# Minibinder variants against a plant protein disulfide-isomerase

An arginine stood out from a helix of the target, a protein disulfide-isomerase from Pentapetalae, with aspartates and hydrophobic side chains close by. A neighbouring strand and loops completed the site.

Target sequence: MDGQVKPFIRSEPIPEVNNEPVKVVVTDSLQDMVFNSGKNVMLEFFAPWCGHCKQLAPILEEVAISFENDADVLIAKLDATVNDVPVDTFDVQGYPTLYFRSASGNLLSYEGDRTKNDIIDLFRRIGISLPKLTWPNQNLKSRKH

Starting minibinder, 63 residues: GPPTPKERARLDGKYLRIALRLLRRYERQGDVARARRMYEIFELFNRGEFEAFYREVRRMAAQ

Here is the predicted structure of the unmutated complex.
């Protein structure tokens, strides 16, 4: 392109107010909020008419509330019916589609169960350096620290 | 050739799901040695050592 056709980039306006527990991401804010924020991000691609998306919404809200005081966690959603999705990066074949982007830069499709506990568990296990732990049992511990 | 970015993202997602399920199983069983090993395997992922991560998850899943 010459000769090339640039993709049409459609985005909703970046919202002036974005204060709900699950943050709105649009195409124009995707780079800053997901890739450049330095956070561990769960991003849902949804459609307003999608029944499974409506079922997932309260679950994602509970997850977001559980992390509301954690500046390193972002729970986000993007309406893929009105925002262009970078097709070389995300494979959105249906709704909802969930991706996790770690603060360390790894992008992965979320393939786990769509429950509060399983999503929270992902954030607890990924993106942090785990110390040498004793046992999962509550009593053990080497404890000295 | 090497996986595309989309294929990598799906592969990482699948292996991470397996690893998390194994860790939860070992924790429920009180299998402390395997649970500790899974924490070390997650460090591979967090450092970006993805091929080693996949290999170690496969090795643990085969046990």
């Amino acid at each position: 392109m010459d000769g090339q056709v640039k993709p049409f980039i459609r985005s909703e306006p970046i919202p002036e107010v974005n204060n709900e527990p699950v943050k709105v991401v649009v195409t124009d804010s995707l780079q800053d909020m997901v890739f450049n924020s330095g956070k561990n991000v769960m991003l849902e691609f949804f459609a307003p008419w999608c029944g499974h998306c409506k079922q997932l919404a309260p679950i994602l809200e509970e997850v977001a509330i559980s992390f509301e005081n954690d500046a390193d966690v972002l729970i986000a959603k993007l309406d893929a019916t009105v925002n262009d999705v970078p097709v070389d990066t995300f494979d959105v074949q249906g709704y909802p589609t969930l991706y996790f982007r770690s603060a360390s830069g790894n992008l992965l499709s979320y393939e786990g169960d769509r429950t509060k506990n399983d999503i929270i568990d992902l954030f607890r296990r990924i993106g942090i350096s785990l110390p040498k732990l004793t046992w999962p049992n509550q009593n053990l511990k080497s404890r000295k620290h | 050739g090497p996986p595309t970015p989309k294929e990598r993202a799906r592969l990482d997602g699948k292996y991470l799901r397996i690893a998390l399920r194994l860790l939860r199983r070992y924790e429920r069983q009180g299998d402390v040695a395997r649970a500790r090993r899974m924490y070390e395997i997650f460090e591979l992922f967090n450092r970006g050592e993805f091929e080693a991560f996949y290999r170690e998850v496969r090795r643990m899943a085969a046990q």

Every structure and every effect on binding described here came from computation, and none was measured.

In the starting model, binder helix 1 ran from the target loop at V87 to D91, past the strand at N106 to S109, to the helix bearing that arginine, R125. Binder helices 2 and 3 added phenylalanines near target N106, L108 and I126. Each candidate was made from, and compared with, the best design so far, called the baseline. Replacements always refer to the binder.

1. N46F replaced a helix 2 asparagine that only grazed target S104 and the stretch from R125 to I128. Predicted binding was about the same, and the baseline stayed. The phenylalanine rested on target I126 and L130, but binder R10, L20 and F45 lost their respective contacts with target E111, L122 and L108, so gains and losses may have cancelled.

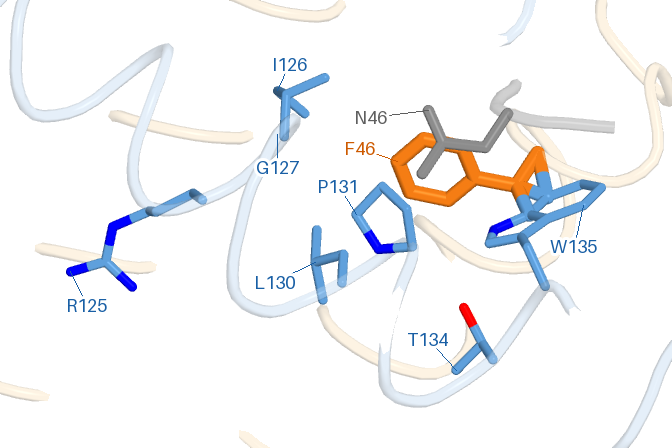
N46F near target I126, G127 and L130, with the old side chain in gray, the new one in orange and target residues in blue. Dashes in these pictures mark polar contacts in a single prediction; only those that persist from model to model count as bonds in the text.

2. E27W replaced the helix 1 glutamate that formed a salt bridge with target R125. The candidate was predicted to bind far worse and could not be placed reliably on the target. Losing the negative charge opposite the arginine was a likely cause, perhaps compounded by the bulk of tryptophan.

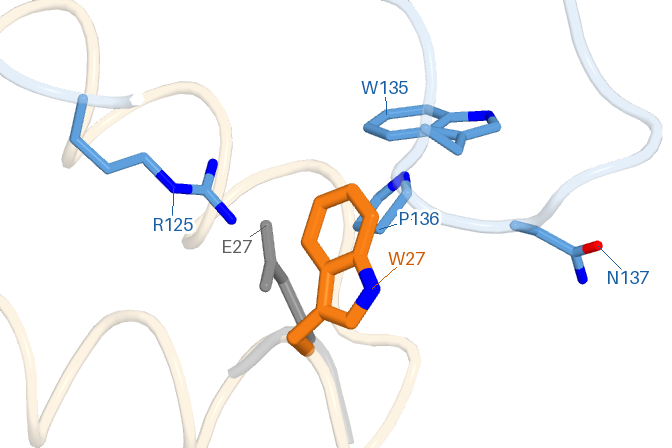
E27W laid onto the baseline pose, near target R125, W135 and P136.

3. R24L put leucine in place of the helix 1 arginine that paired with target D118 and D121. This was expected to hurt greatly. No dependable model of the complex emerged, but leucine cannot form salt bridges and would probably have left these aspartates without a partner.

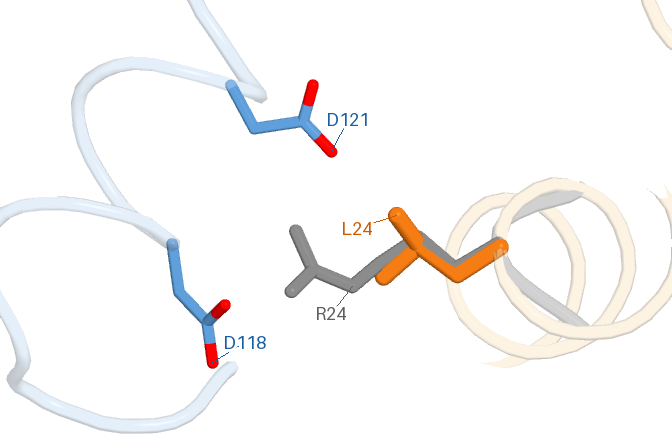
R24L laid onto the baseline pose, beside target D118 and D121.

4. L20N changed a helix 1 leucine that lay against target L122 and R125. Predicted binding was far worse, and the binder's position became uncertain. Target L122 and the hydrocarbon stem of R125 offered a nonpolar surface, which presumably could not repay a polar amide for giving up its water.

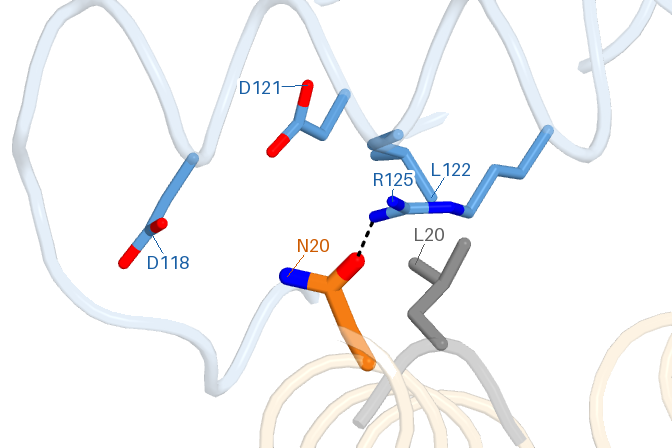
L20N with target D118, D121, L122 and R125.

5. G13F added an aromatic ring where a helix 1 glycine skimmed target L108, S109 and E111. The replacement was expected to hurt badly, and it yielded no trustworthy pose. Glycine may have let the helix pass close to the target strand, leaving no room for a ring.

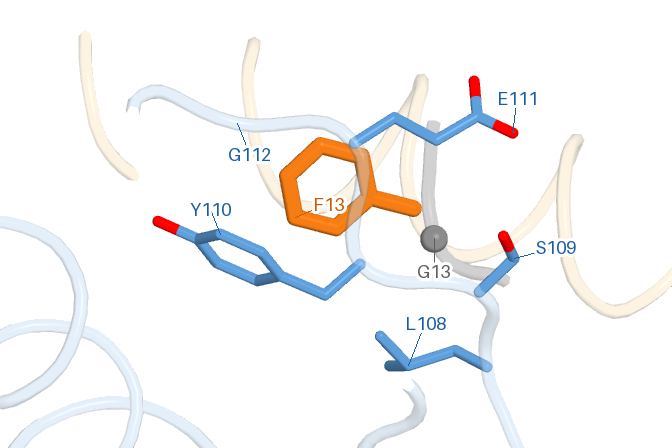
G13F beside the target segment from L108 to G112.

6. G13K+R24N+F50T altered the same glycine, the arginine paired with target D118 and D121, and a helix 3 phenylalanine resting on target N106. This candidate was predicted to bind far worse, with no reliable placement. Crowding at position 13 and lost charge at position 24 would both fit the earlier results, although no replacement could be singled out.

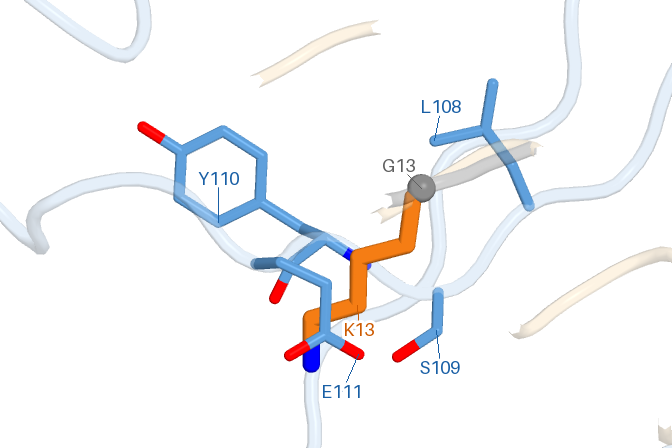
G13K laid onto the baseline pose, near target L108, S109 and E111.

7. A9Y+K14F+Y39W changed helices 1 and 2. Binder A9 had touched target L108 and shared a backbone hydrogen bond with S109, while binder K14 and Y39 had merely brushed target E111 and R125, respectively. The combination was expected to hurt greatly and gave no convincing complex. Tyrosine may have been too large to sit against the strand, but its effect was not isolated.

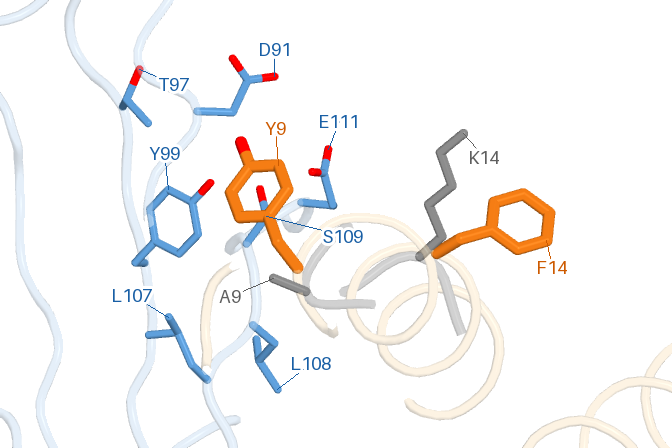
A9Y+K14F laid onto the baseline pose, with target Y99, L108, S109 and E111.

8. D12N exchanged acid for amide at a helix 1 position in faint contact with target L107 and L108. The candidate was predicted to bind far better and became the baseline. The asparagine hydrogen-bonded to the backbone of target L107 and leaned on L108. Binder A9 also reached target L107 and binder N46 gained a backbone hydrogen bond with target N106, although binder L20 left target L122. An amide can donate a hydrogen bond to a backbone carbonyl, whereas a carboxylate cannot, which probably explained the gain.

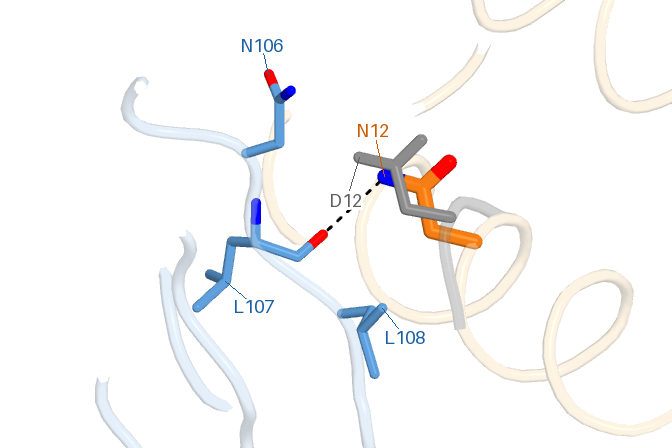
D12N alongside target N106, L107 and L108.

9. A9N enlarged the alanine that now sat against target L107 and L108, its backbone bonded to that of S109. Predicted binding was far worse. The asparagine kept those contacts, touched target Y99 and hydrogen-bonded to the backbone of target T89, so the contacts did not explain the loss. Confining a larger, polar group there may have cost more than it returned.

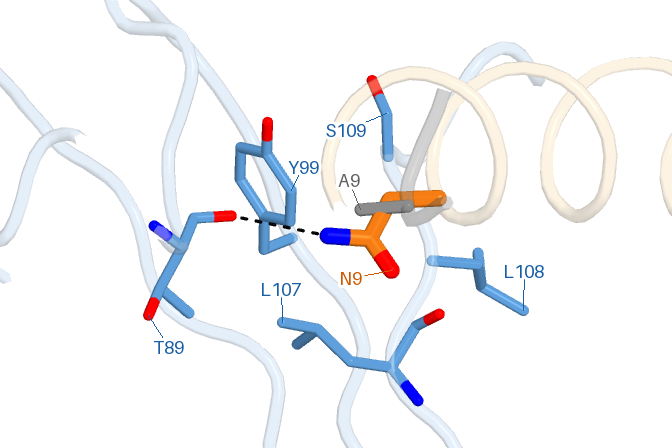
A9N among target T89, Y99, L107, L108 and S109.

10. R10S shortened a helix 1 arginine that had paired with target E111 at the start but only brushed target S109 in this baseline. It was expected to make little difference and was not kept. Serine stayed at the fringe of S109, suggesting that this position contributed little.

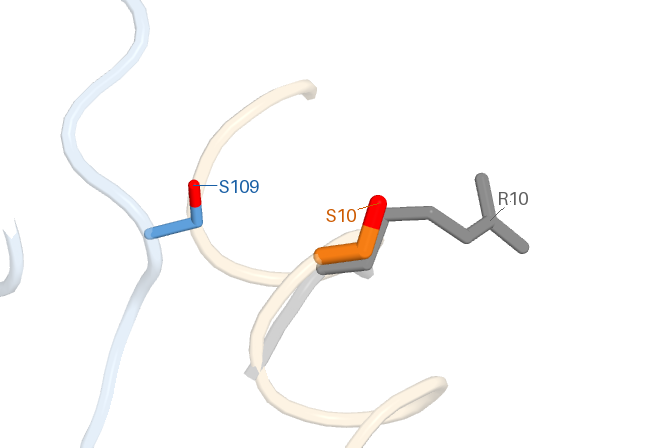
R10S next to target S109.

11. E27P replaced the glutamate that paired with target R125 and, in this baseline, also touched target L140. The candidate was predicted to bind far worse. Proline made no lasting target contact, and binder L16, Y39 and F45 lost hold of target L122, R125 and L108, respectively. As with tryptophan, the missing salt bridge was a likely cause, and proline, lacking a backbone NH, may also have disturbed helix 1.

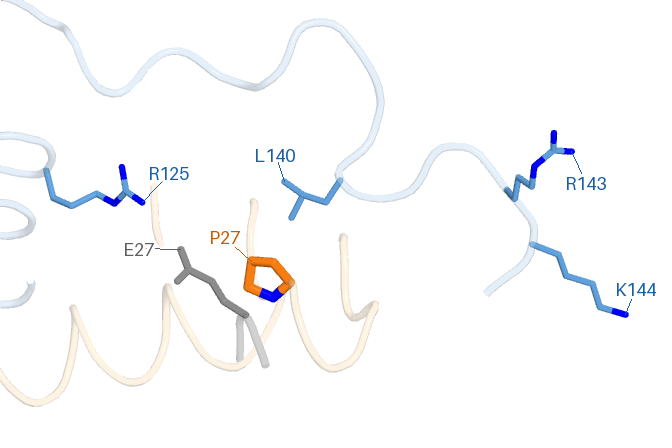
E27P with target R125, L140, R143 and K144.

12. N12R replaced the asparagine that bonded to the backbone of target L107 and leaned on L108. This was expected to hurt. Arginine kept the hydrogen bond but not the packing, and binder F45 and N46 lost their contacts with target N106. A hydrogen bond donor alone was apparently not enough, and a compact one seemed to seat the binder better along the strand.

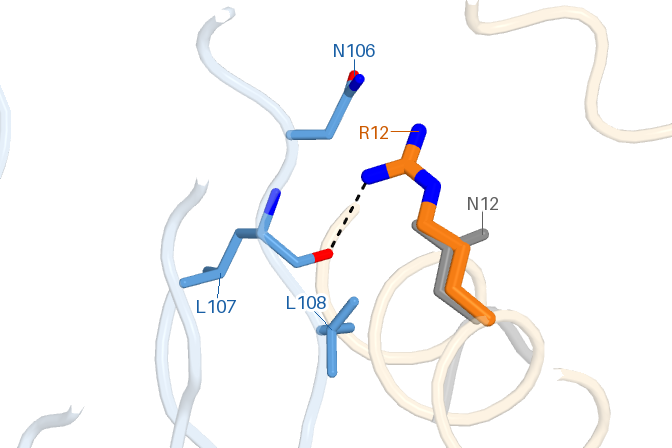
N12R alongside target N106, L107 and L108.

13. G48L gave a side chain to a binder loop glycine at the edge of target N106. Predicted binding was essentially unchanged, and glycine stayed. The leucine lay against N106, but binder N46 lost its backbone hydrogen bond to that residue, possibly an even trade.

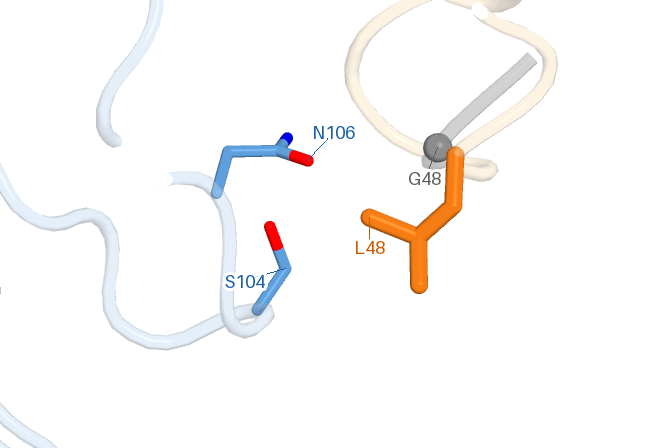
G48L near target S104 and N106.

14. R28E reversed the charge of a helix 1 residue that scarcely reached target K144. It was expected neither to help nor to hurt, and the baseline stood. The glutamate found no steady partner, so the position probably lay too far from the interface for its charge to matter.

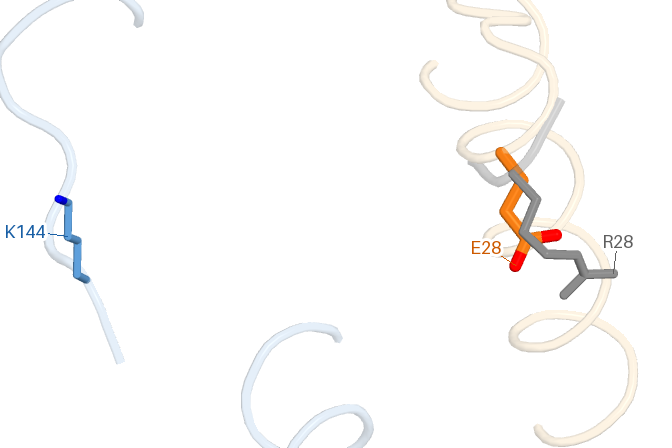
R28E and target K144.

15. G13Q+F45T+N46E changed the glycine beside the target strand and neighbouring residues in helix 2. Binder F45 and N46 had each made a backbone hydrogen bond with target N106 and touched I126, and F45 had also covered target N106 and L108. The candidate was predicted to bind far worse, and its pose was unresolved. Crowding, loss of the aromatic ring and the added charge were all possible contributors.

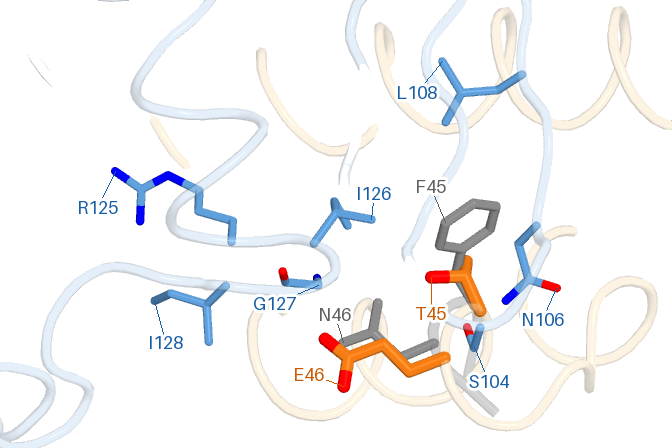
F45T+N46E laid onto the baseline pose, near target N106, L108 and I126.

16. L16I swapped a helix 1 leucine, nestled among target L108, L122 and I126, for its isomer. The replacement was expected to help, and it joined D12N in the baseline. Isoleucine kept L108 and I126, gave up L122, and the binder shifted on the target. Branching nearer the backbone may have allowed a better overall fit, although the contacts alone did not show why.

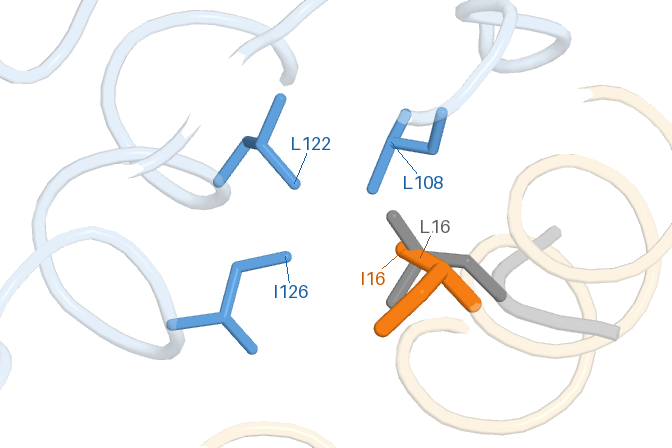
L16I among target L108, L122 and I126.

17. K6P+K14F+Y39E altered widely separated sites. Binder K6 had lain along target V87 to D91, hydrogen-bonding to the V87 backbone, and binder K14 had grazed target E111. Binder Y39 had hydrogen-bonded to target R125 and touched L133, W135 and P136. The candidate was predicted to bind better, and all three replacements entered the baseline. Proline rested on target D88 and T89, phenylalanine had no steady partner, glutamate hardly reached R125, and binder A9 gained target Y99. With so much contact lost, the cause was unclear. Proline near the helix start may have steadied the backbone, but no candidate tested it alone.

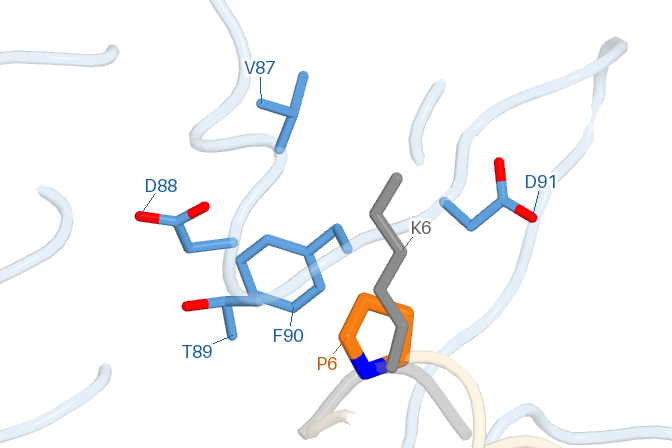
K6P beside the target loop from V87 to D91.

18. G13A+R17T+F42L replaced the glycine by the strand, a helix 1 arginine that lay over target E111 and G112 and bonded to the E111 backbone, and a helix 2 phenylalanine on target I126. Together they were expected to hurt. Alanine met target S109, threonine made no steady contact, and leucine hardly reached I126. Binder N46 gained target I128, while binder L20 and R24 lost target L122 and D118, respectively. The shorter side chains or a nudge from the new methyl group could each have loosened the fit.

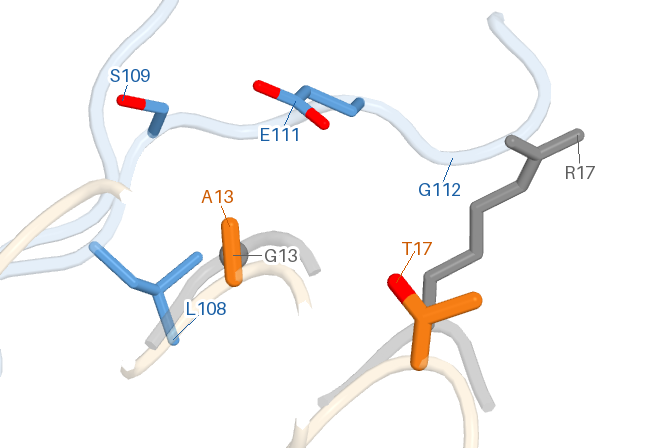
G13A+R17T with target L108, S109, E111 and G112.

19. F45I replaced the helix 2 phenylalanine that covered target N106 and L108 and made a backbone hydrogen bond with N106. Predicted binding was far worse. Isoleucine kept the hydrogen bond but lost the packing, and binder N46 no longer bonded to N106. The site seemed to need the reach and flat face of the ring, beyond simple hydrophobicity.

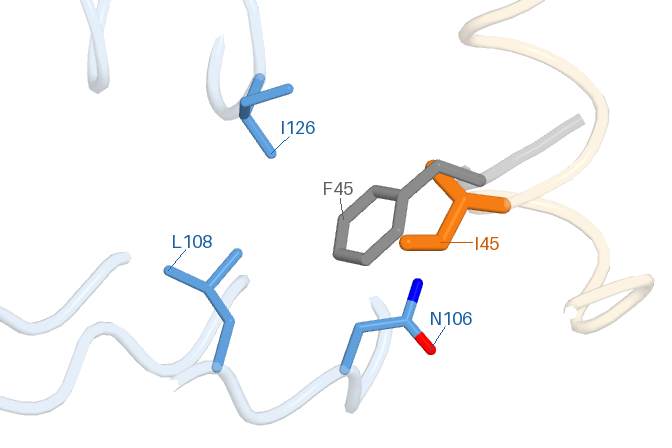
F45I near target N106, L108 and I126.

The best design overall was candidate 17, which carried K6P+D12N+K14F+L16I+Y39E and was predicted to bind far better than the start, with a confidently modelled interface.

Final sequence: GPPTPPERARLNGFYIRIALRLLRRYERQGDVARARRMEEIFELFNRGEFEAFYREVRRMAAQ

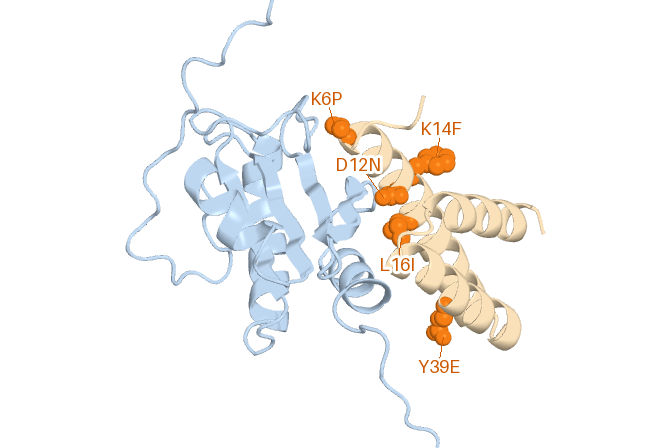
The whole final complex, with the target in pale blue, the binder in pale orange and the side chains that differ from the start as orange spheres.

Along the target strand, the predictions favored small residues that let the binder helix come close. Binder A9 shared a backbone hydrogen bond with target S109, binder G13 appeared to provide clearance, and binder N12 offered a compact, neutral donor to the backbone of target L107. Asparagine was preferred there over both aspartate and arginine.

Over target L108, L122 and I126, the predictions favored hydrophobic side chains of the right shape: isoleucine over leucine at binder position 16, leucine at 20 and phenylalanine at 45. On the target helix they favored complementary charges, with binder R24 facing target D118 and D121, and binder E27 facing target R125. Binder P6, R17, F42 and F50 also made contacts, but these positions changed only in combinations, so their separate worth remained unknown.

The replacements tried alone at binder positions 10, 28, 46 and 48 left predicted binding much the same. The predictions argued against larger side chains at 9 or bulky ones at 13, an acid at 12, a polar residue at 20, loss of the charge at 24 or 27, and loss of the ring at 45.